# Reshaping a minibinder against a MoaD/ThiS family protein

The starting design is a helical minibinder of 89 residues, set against a MoaD/ThiS family protein from a Chloroflexota bacterium.

Target: MAIKIRVPGALRQLTRGAAIVEVDAGDVSAALDALNQKYPGFRERLYDDKGQLRQFINIYRNDEDIRFGSGLKTPLAENDDLSIVPAVAGGRTGTGR

Starting design: DEYYSAEEISEEFLRKLVREEYEKNKDRVLRKVARRWGVPYKVVEEDTEGYLLMFRARTKRRARLLGRKFSKKEWRELVEEVFDDYLNQ

The two are predicted to dock like this:
Amino acid sequence: MAIKIRVPGALRQLTRGAAIVEVDAGDVSAALDALNQKYPGFRERLYDDKGQLRQFINIYRNDEDIRFGSGLKTPLAENDDLSIVPAVAGGRTGTGR
Amino acid sequence: DEYYSAEEISEEFLRKLVREEYEKNKDRVLRKVARRWGVPYKVVEEDTEGYLLMFRARTKRRARLLGRKFSKKEWRELVEEVFDDYLNQ
């Protein structure tokens, strides 16, 4: 699936300024792996040492936060967008549901 | 007869509400993110569409969790609450 990943400004040093990275992937996990393969360093910024998505990283498939669906296994369709949105810490008890 | 669920609310209307509230709070949102991530304000400002997306998604989520329909006035109040929650946490 051809997927556009929208990279936030806080992480654009890793893509040398590119705001959009196109990858071919079938689910969110595969898309983030492809992003990291193209631009090393993303895995450390997106995942903790348990392999879980960091609490202050929000990922939206189109308009939906993946945490309220299938998470990293959320399937992707042709021309879906993924948006990486850095938030602030402090959402765990109020936003993690 | 003017009440809307998260599935019924006009996307155009919700985008308008969220953008209006964002403009009132832009400085506080962007400074909070810039401080958390240790990057300049102008860098996070490039992500405005990402924050608008986040606030829309959180507003819809809140409406779904409350499990009822809301008037347009109440949708504006939901948007305001989502911003307040974000900025005060």

From the binder's first helix, Trp37 rests among target Ala10, Phe56, Ile57 and Pro86, while Lys32 and Arg36 lie against target Val88. Binder Glu46 and Asp47, in a loop, form salt bridges with target Arg12. The third helix covers target Tyr60, Asp63, Phe68 and Val85, and Tyr86 of the fourth helix reaches target Val88.

All structures and binding outcomes here are computed predictions, not observations. Each round makes changes to the template, the best design so far. Residues belong to the binder unless identified as the target's.

## 1. Lys32Ala and Glu46Gln

Lys32Ala with Glu46Gln leaves predicted affinity about the same. Alanine gives up most of the contact with target Val88. Glutamine trades the salt bridge to target Arg12 for a hydrogen bond and meets target Gly9. Either the original contacts matter little, or gains such as a hydrogen bond from Tyr86 to the target's Val88 backbone offset them. The starting design remains the template.

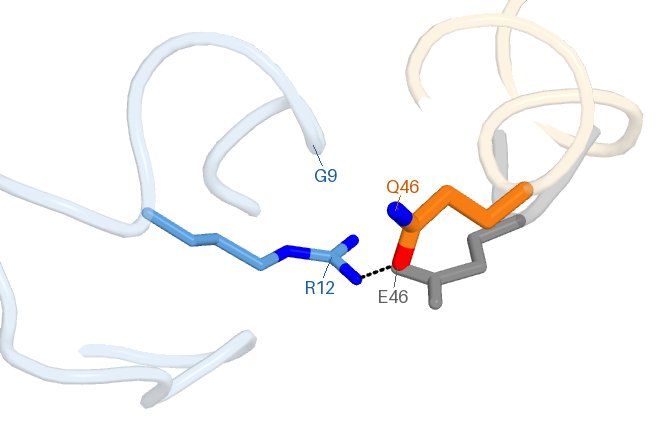
Glu46Gln beside target Gly9 and Arg12, with the old side chain gray, the new one orange and target residues blue. Here and below, any dashes link polar atoms that lie close in one sampled model; the text follows the consensus of the predictions, so the two can differ.

## 2. Trp37Phe and Glu46Asp

Together, Trp37Phe and Glu46Asp are predicted to strengthen binding. Phenylalanine keeps the contacts with target Ala10, Phe56, Ile57 and Pro86, while the shorter Asp46 loses the salt bridge to target Arg12. Val44 replaces Val39 against target Ala10. The smaller ring may settle more comfortably into this nonpolar patch, though neither change is tested alone. Both enter the template.

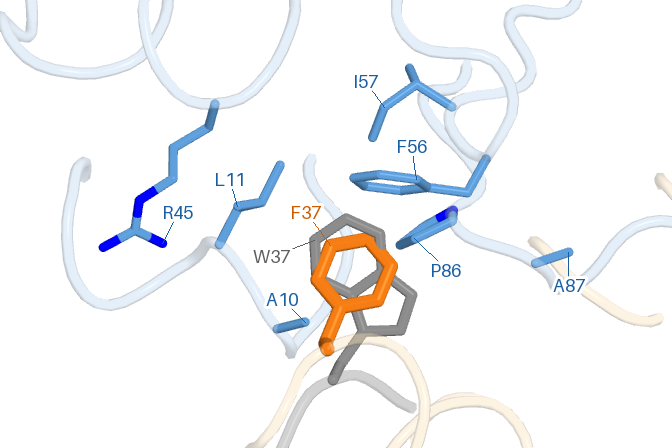
Trp37Phe among target Ala10, Phe56, Ile57 and Pro86.

## 3. Lys32Arg and Tyr86Glu

With Lys32Arg and Tyr86Glu, predicted affinity is higher. Arginine stays against target Val88. Where Tyr86 touched target Ala87 and Val88, glutamate meets target Ala89, and the backbone hydrogen bond moves there too. Val33, Arg36 and Tyr51 gain contacts along target Pro86 to Val88, suggesting a better hold on the target's tail. Both changes are carried forward.

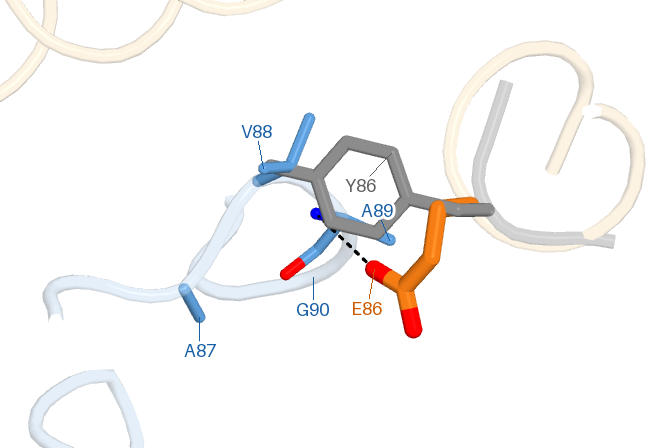
Tyr86Glu alongside target Ala87, Val88, Ala89 and Gly90.

## 4. Gly50Leu and Met54Leu

Gly50Leu and Met54Leu, both in the third helix, raise predicted affinity. Glycine only grazed target Arg6 and Val85, whereas Leu50 sits against target Pro8 and Val85. Leu54 retains methionine's contacts with target Tyr60 and Val85. Filling a nonpolar gap is a plausible explanation, and leucine also favors a helix more than glycine does. The template takes both leucines.

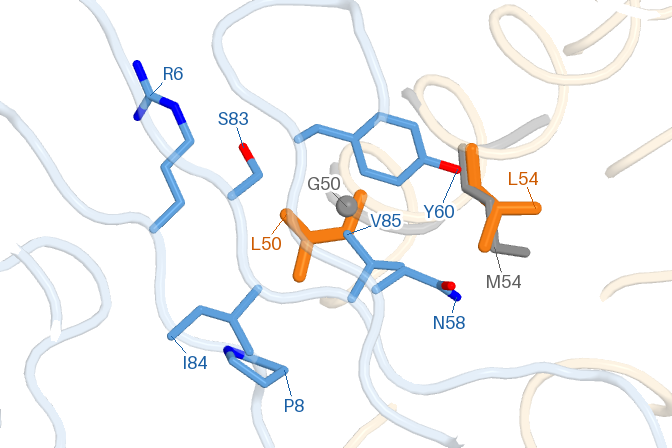
Met54Leu and Gly50Leu near target Pro8, Tyr60 and Val85.

## 5. Val29Phe and Arg58Ala

Val29Phe paired with Arg58Ala is predicted to weaken binding greatly. In the first helix, Phe29 touches target Val88 just as valine did. In the third, Ala58 loses the hydrogen bond to target Asn58. Tyr51 also leaves target Val88, and Arg56 loses its salt bridge to target Asp63. Crowding by the ring, the missing hydrogen bond or both could be responsible. Neither change is kept.

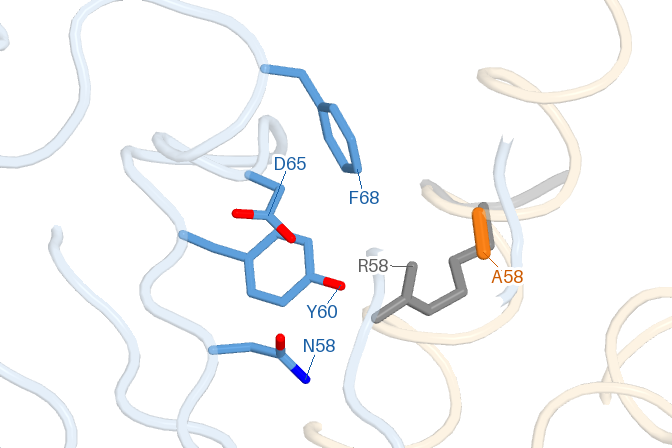
Arg58Ala near target Asn58, Tyr60, Asp65 and Phe68.

## 6. Arg32Trp and Asp47Asn

After Arg32Trp and Asp47Asn, predicted affinity is far lower, and the template stands. The variant cannot be placed reliably, so its contacts offer no explanation. In the template, Arg32 lies against target Val88, while Asp47 touches target Pro8, hydrogen-bonds to the target's Gly9 backbone and pairs with target Arg12. Removing that negative charge may be costly, as may tryptophan's bulk.

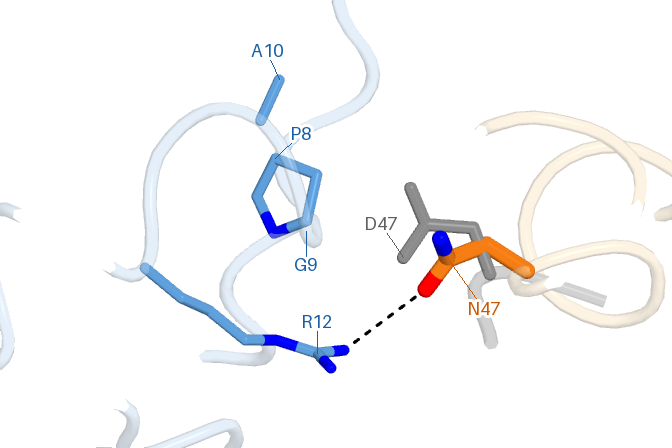
Asp47Asn beside target Pro8, Gly9, Ala10 and Arg12.

## 7. Arg36Glu and Leu53Ile

Arg36Glu and Leu53Ile make no appreciable difference to predicted affinity. Glutamate loses arginine's contact with target Phe56 and its hydrogen bonds to the target backbone at Ala87 and Ala89. In the third helix, Ile53 keeps target Tyr60 but leaves target Asp63. A new salt bridge between binder Arg64 and target Glu64 may compensate, or the lost contacts may be dispensable. The template is unchanged.

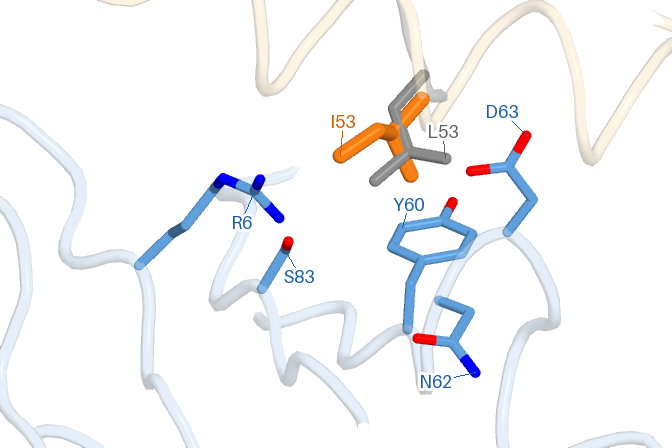
Leu53Ile near target Tyr60, Asn62 and Asp63.

## 8. Arg32Met and Leu50Met

Predicted affinity falls sharply with Arg32Met and Leu50Met, and both are dropped. Each methionine keeps the earlier contacts and adds more: Met32 reaches target Ala89, and Met50 reaches target Arg6 and Val7. Leu54, however, parts from target Tyr60. The contacts do not readily explain so large a fall, although the lost charge or the cost of ordering a flexible chain at position 50 could contribute.

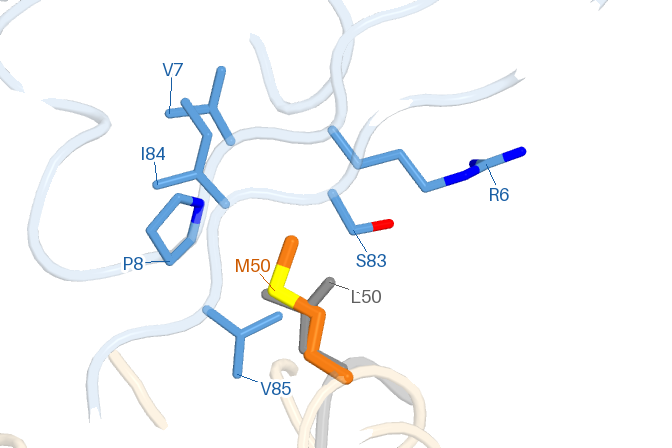
Leu50Met among target Arg6, Val7, Pro8 and Val85.

## 9. Leu53Tyr and Ala57Lys

Leu53Tyr and Ala57Lys are predicted to weaken binding severely. Both original side chains lie against target Tyr60. Their replacements engage target Asp63 instead, tyrosine through a hydrogen bond and lysine through a salt bridge. Farther away, Asp47 loses its pairing with target Arg12. The new polar links, which compete with water, seem a poor exchange for covering the aromatic ring. The template is retained.

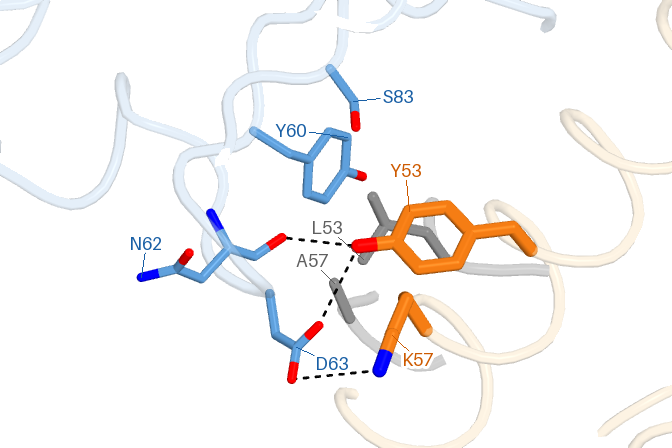
Leu53Tyr and Ala57Lys beside target Tyr60 and Asp63.

## 10. Phe37Asp and Leu54Val

Phe37Asp with Leu54Val gives much lower predicted affinity. The template's phenylalanine nestles among target Ala10, Leu11, Phe56 and Pro86, but aspartate only brushes this patch. Val54 still meets target Tyr60 and Val85. The likelier cause is therefore the exchange of a ring for a small charged group in nonpolar surroundings, though valine may share the blame. Both changes are discarded.

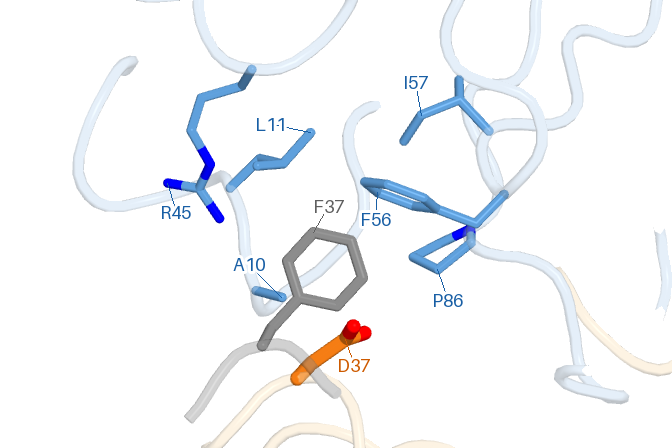
Phe37Asp among target Ala10, Leu11, Phe56 and Pro86.

## 11. Arg32Phe and Arg58Phe

When Arg32Phe joins Arg58Phe, predicted affinity drops steeply. Phe32 keeps target Val88 and adds target Ala89, but Phe58 loses the hydrogen bond to target Asn58 and scarcely reaches target Tyr60. Arg36 also releases the target's Ala87 backbone. The result echoes both round 5, which removes Arg58, and rounds 6 and 8, which make position 32 large and nonpolar, so either change could matter. Neither is adopted.

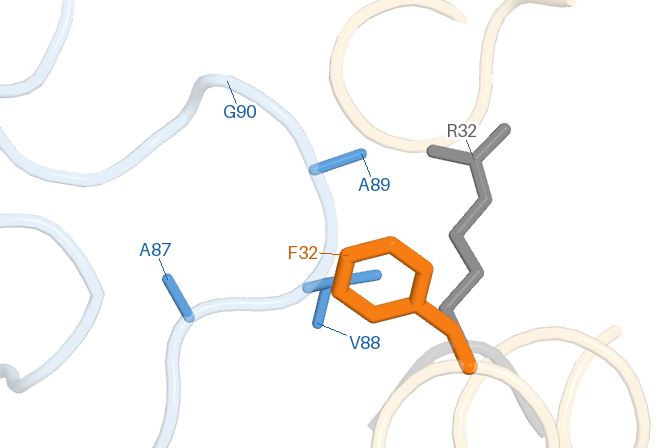
Arg32Phe alongside target Ala87, Val88, Ala89 and Gly90.

## 12. Asp47Ser and Tyr51Trp

The combination of Asp47Ser and Tyr51Trp is predicted to weaken binding greatly. Serine preserves the contact with target Pro8 and the hydrogen bond to target Gly9, but cannot form the salt bridge to target Arg12. In the third helix, Trp51 still hydrogen-bonds to the target's Pro86 backbone, yet loses tyrosine's close fit against target Val85, Pro86 and Val88. Keeping the hydrogen bonds is apparently not enough. The template stays.

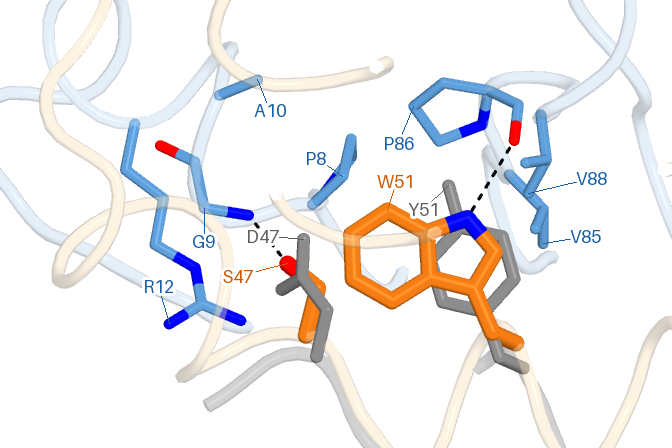
Asp47Ser and Tyr51Trp with target Gly9, Arg12, Val85, Pro86 and Val88.

## 13. Phe37Leu and Leu53Tyr

With Phe37Leu and Leu53Tyr, predicted affinity is far lower, and neither change is retained. No dependable arrangement of the complex emerges, so any explanation is tentative. Leucine may fill the patch around target Phe56 less well than a ring does. Tyr53 also appears in round 9, where it gives up the contact with target Tyr60.

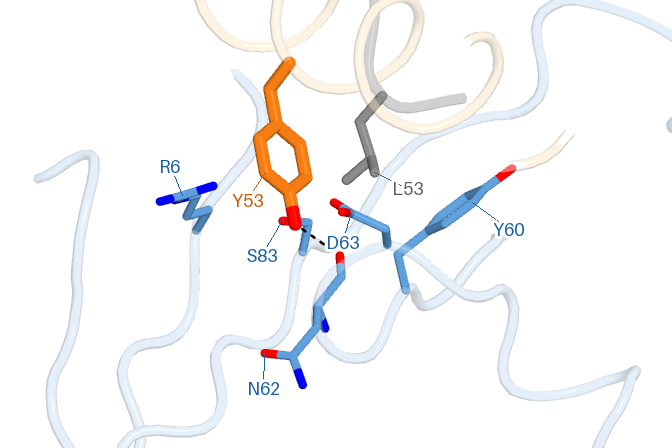
Leu53Tyr near target Tyr60, Asn62 and Asp63.

## 14. Arg36Asn and Leu53Lys

Arg36Asn and Leu53Lys lower predicted affinity by a wide margin. Asparagine replaces arginine's contacts with a hydrogen bond to the target's Val88 backbone. Lysine stays on target Tyr60, bonds to the target's Asn62 backbone and pairs with target Asp63, while Phe37 loses target Leu11. Since round 7 tolerates losing Arg36, partly burying lysine's charge is a possible cause, but the contacts do not settle it. The template is unchanged.

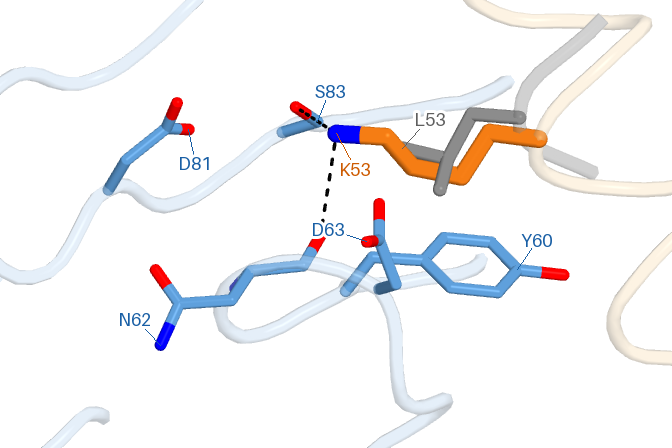
Leu53Lys beside target Tyr60, Asn62 and Asp63.

## 15. Arg36Leu and Tyr51Leu

Introducing Arg36Leu and Tyr51Leu is predicted to weaken binding sharply. Leu36 meets target Val88 and Gly90, but its side chain cannot make arginine's hydrogen bonds. Leu51 loses the bond to the target's Pro86 backbone and only skims the surface that tyrosine covered. Read alongside rounds 7 and 12, this points more toward the loss of Tyr51. Both changes are set aside.

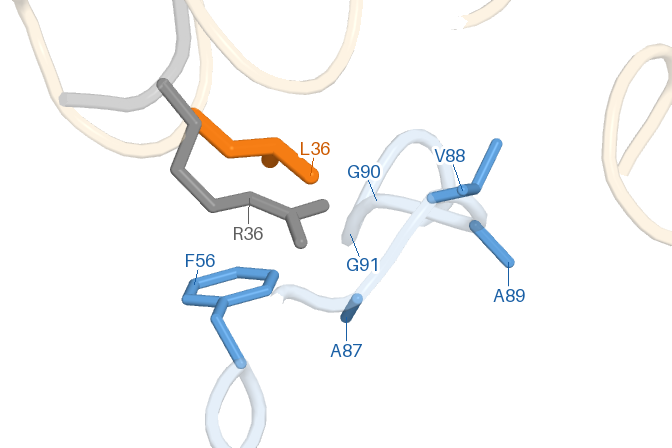
Arg36Leu near target Phe56, Val88 and Gly90.

## 16. Asp46Asn and Arg61Pro

For Asp46Asn with Arg61Pro, predicted affinity is much lower, so the template stands. Asp46 has only a marginal contact with target Arg12, and asparagine has no lasting partner. Proline touches target Phe68 as arginine did. These contacts explain little, but proline lacks a backbone amide hydrogen and may disrupt the third helix.

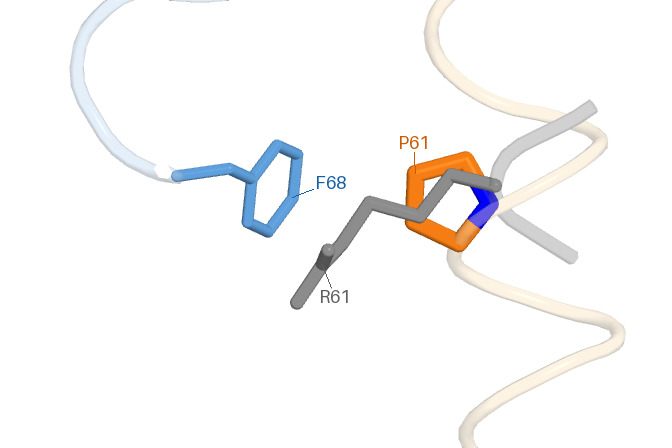
Arg61Pro beside target Phe68.

## The resulting design

The best design is the template from round 4, carrying Lys32Arg, Trp37Phe, Glu46Asp, Gly50Leu, Met54Leu and Tyr86Glu. Its predicted affinity is far higher than the starting design's, and its interface is modelled with confidence.

Final design: DEYYSAEEISEEFLRKLVREEYEKNKDRVLRRVARRFGVPYKVVEDDTELYLLLFRARTKRRARLLGRKFSKKEWRELVEEVFDDELNQ

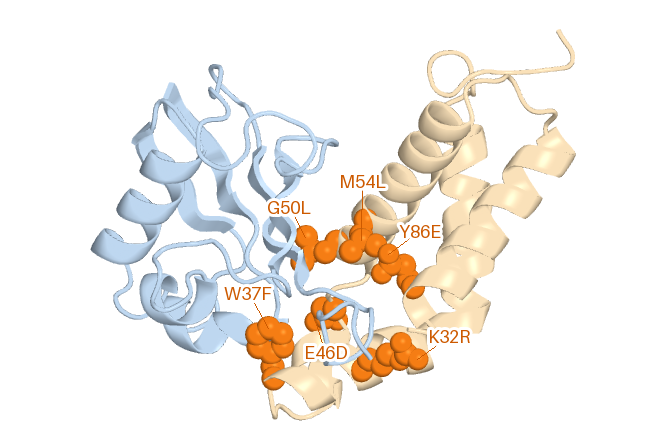
The whole final complex, with the target pale blue, the binder pale orange and side chains that differ from the start as orange spheres.

## What the target asks of a binder

Because the changes come in pairs, preferences at single positions are inferences. The predictions favor a closely fitted nonpolar center: phenylalanine at 37 against target Ala10, Leu11, Phe56 and Pro86, leucine at 50 against target Pro8 and Val85, and aliphatic side chains over target Tyr60, namely leucine or isoleucine at 53, leucine at 54 and alanine at 57.

Around this center they favor Asp47 paired with target Arg12, Tyr51 both covering and hydrogen-bonding to the target's tail, and Arg58 reaching target Asn58. Arg32 and Glu86 together also suit the tail, while positions 36 and 46 appear to allow some latitude.

The predictions disfavor large nonpolar residues at 32, loss of the ring at 37, a neutral residue at 47, tyrosine or lysine over target Tyr60, and proline in the third helix. Added contacts alone are a poor guide, since even new salt bridges to target Asp63 accompany much lower predicted affinity.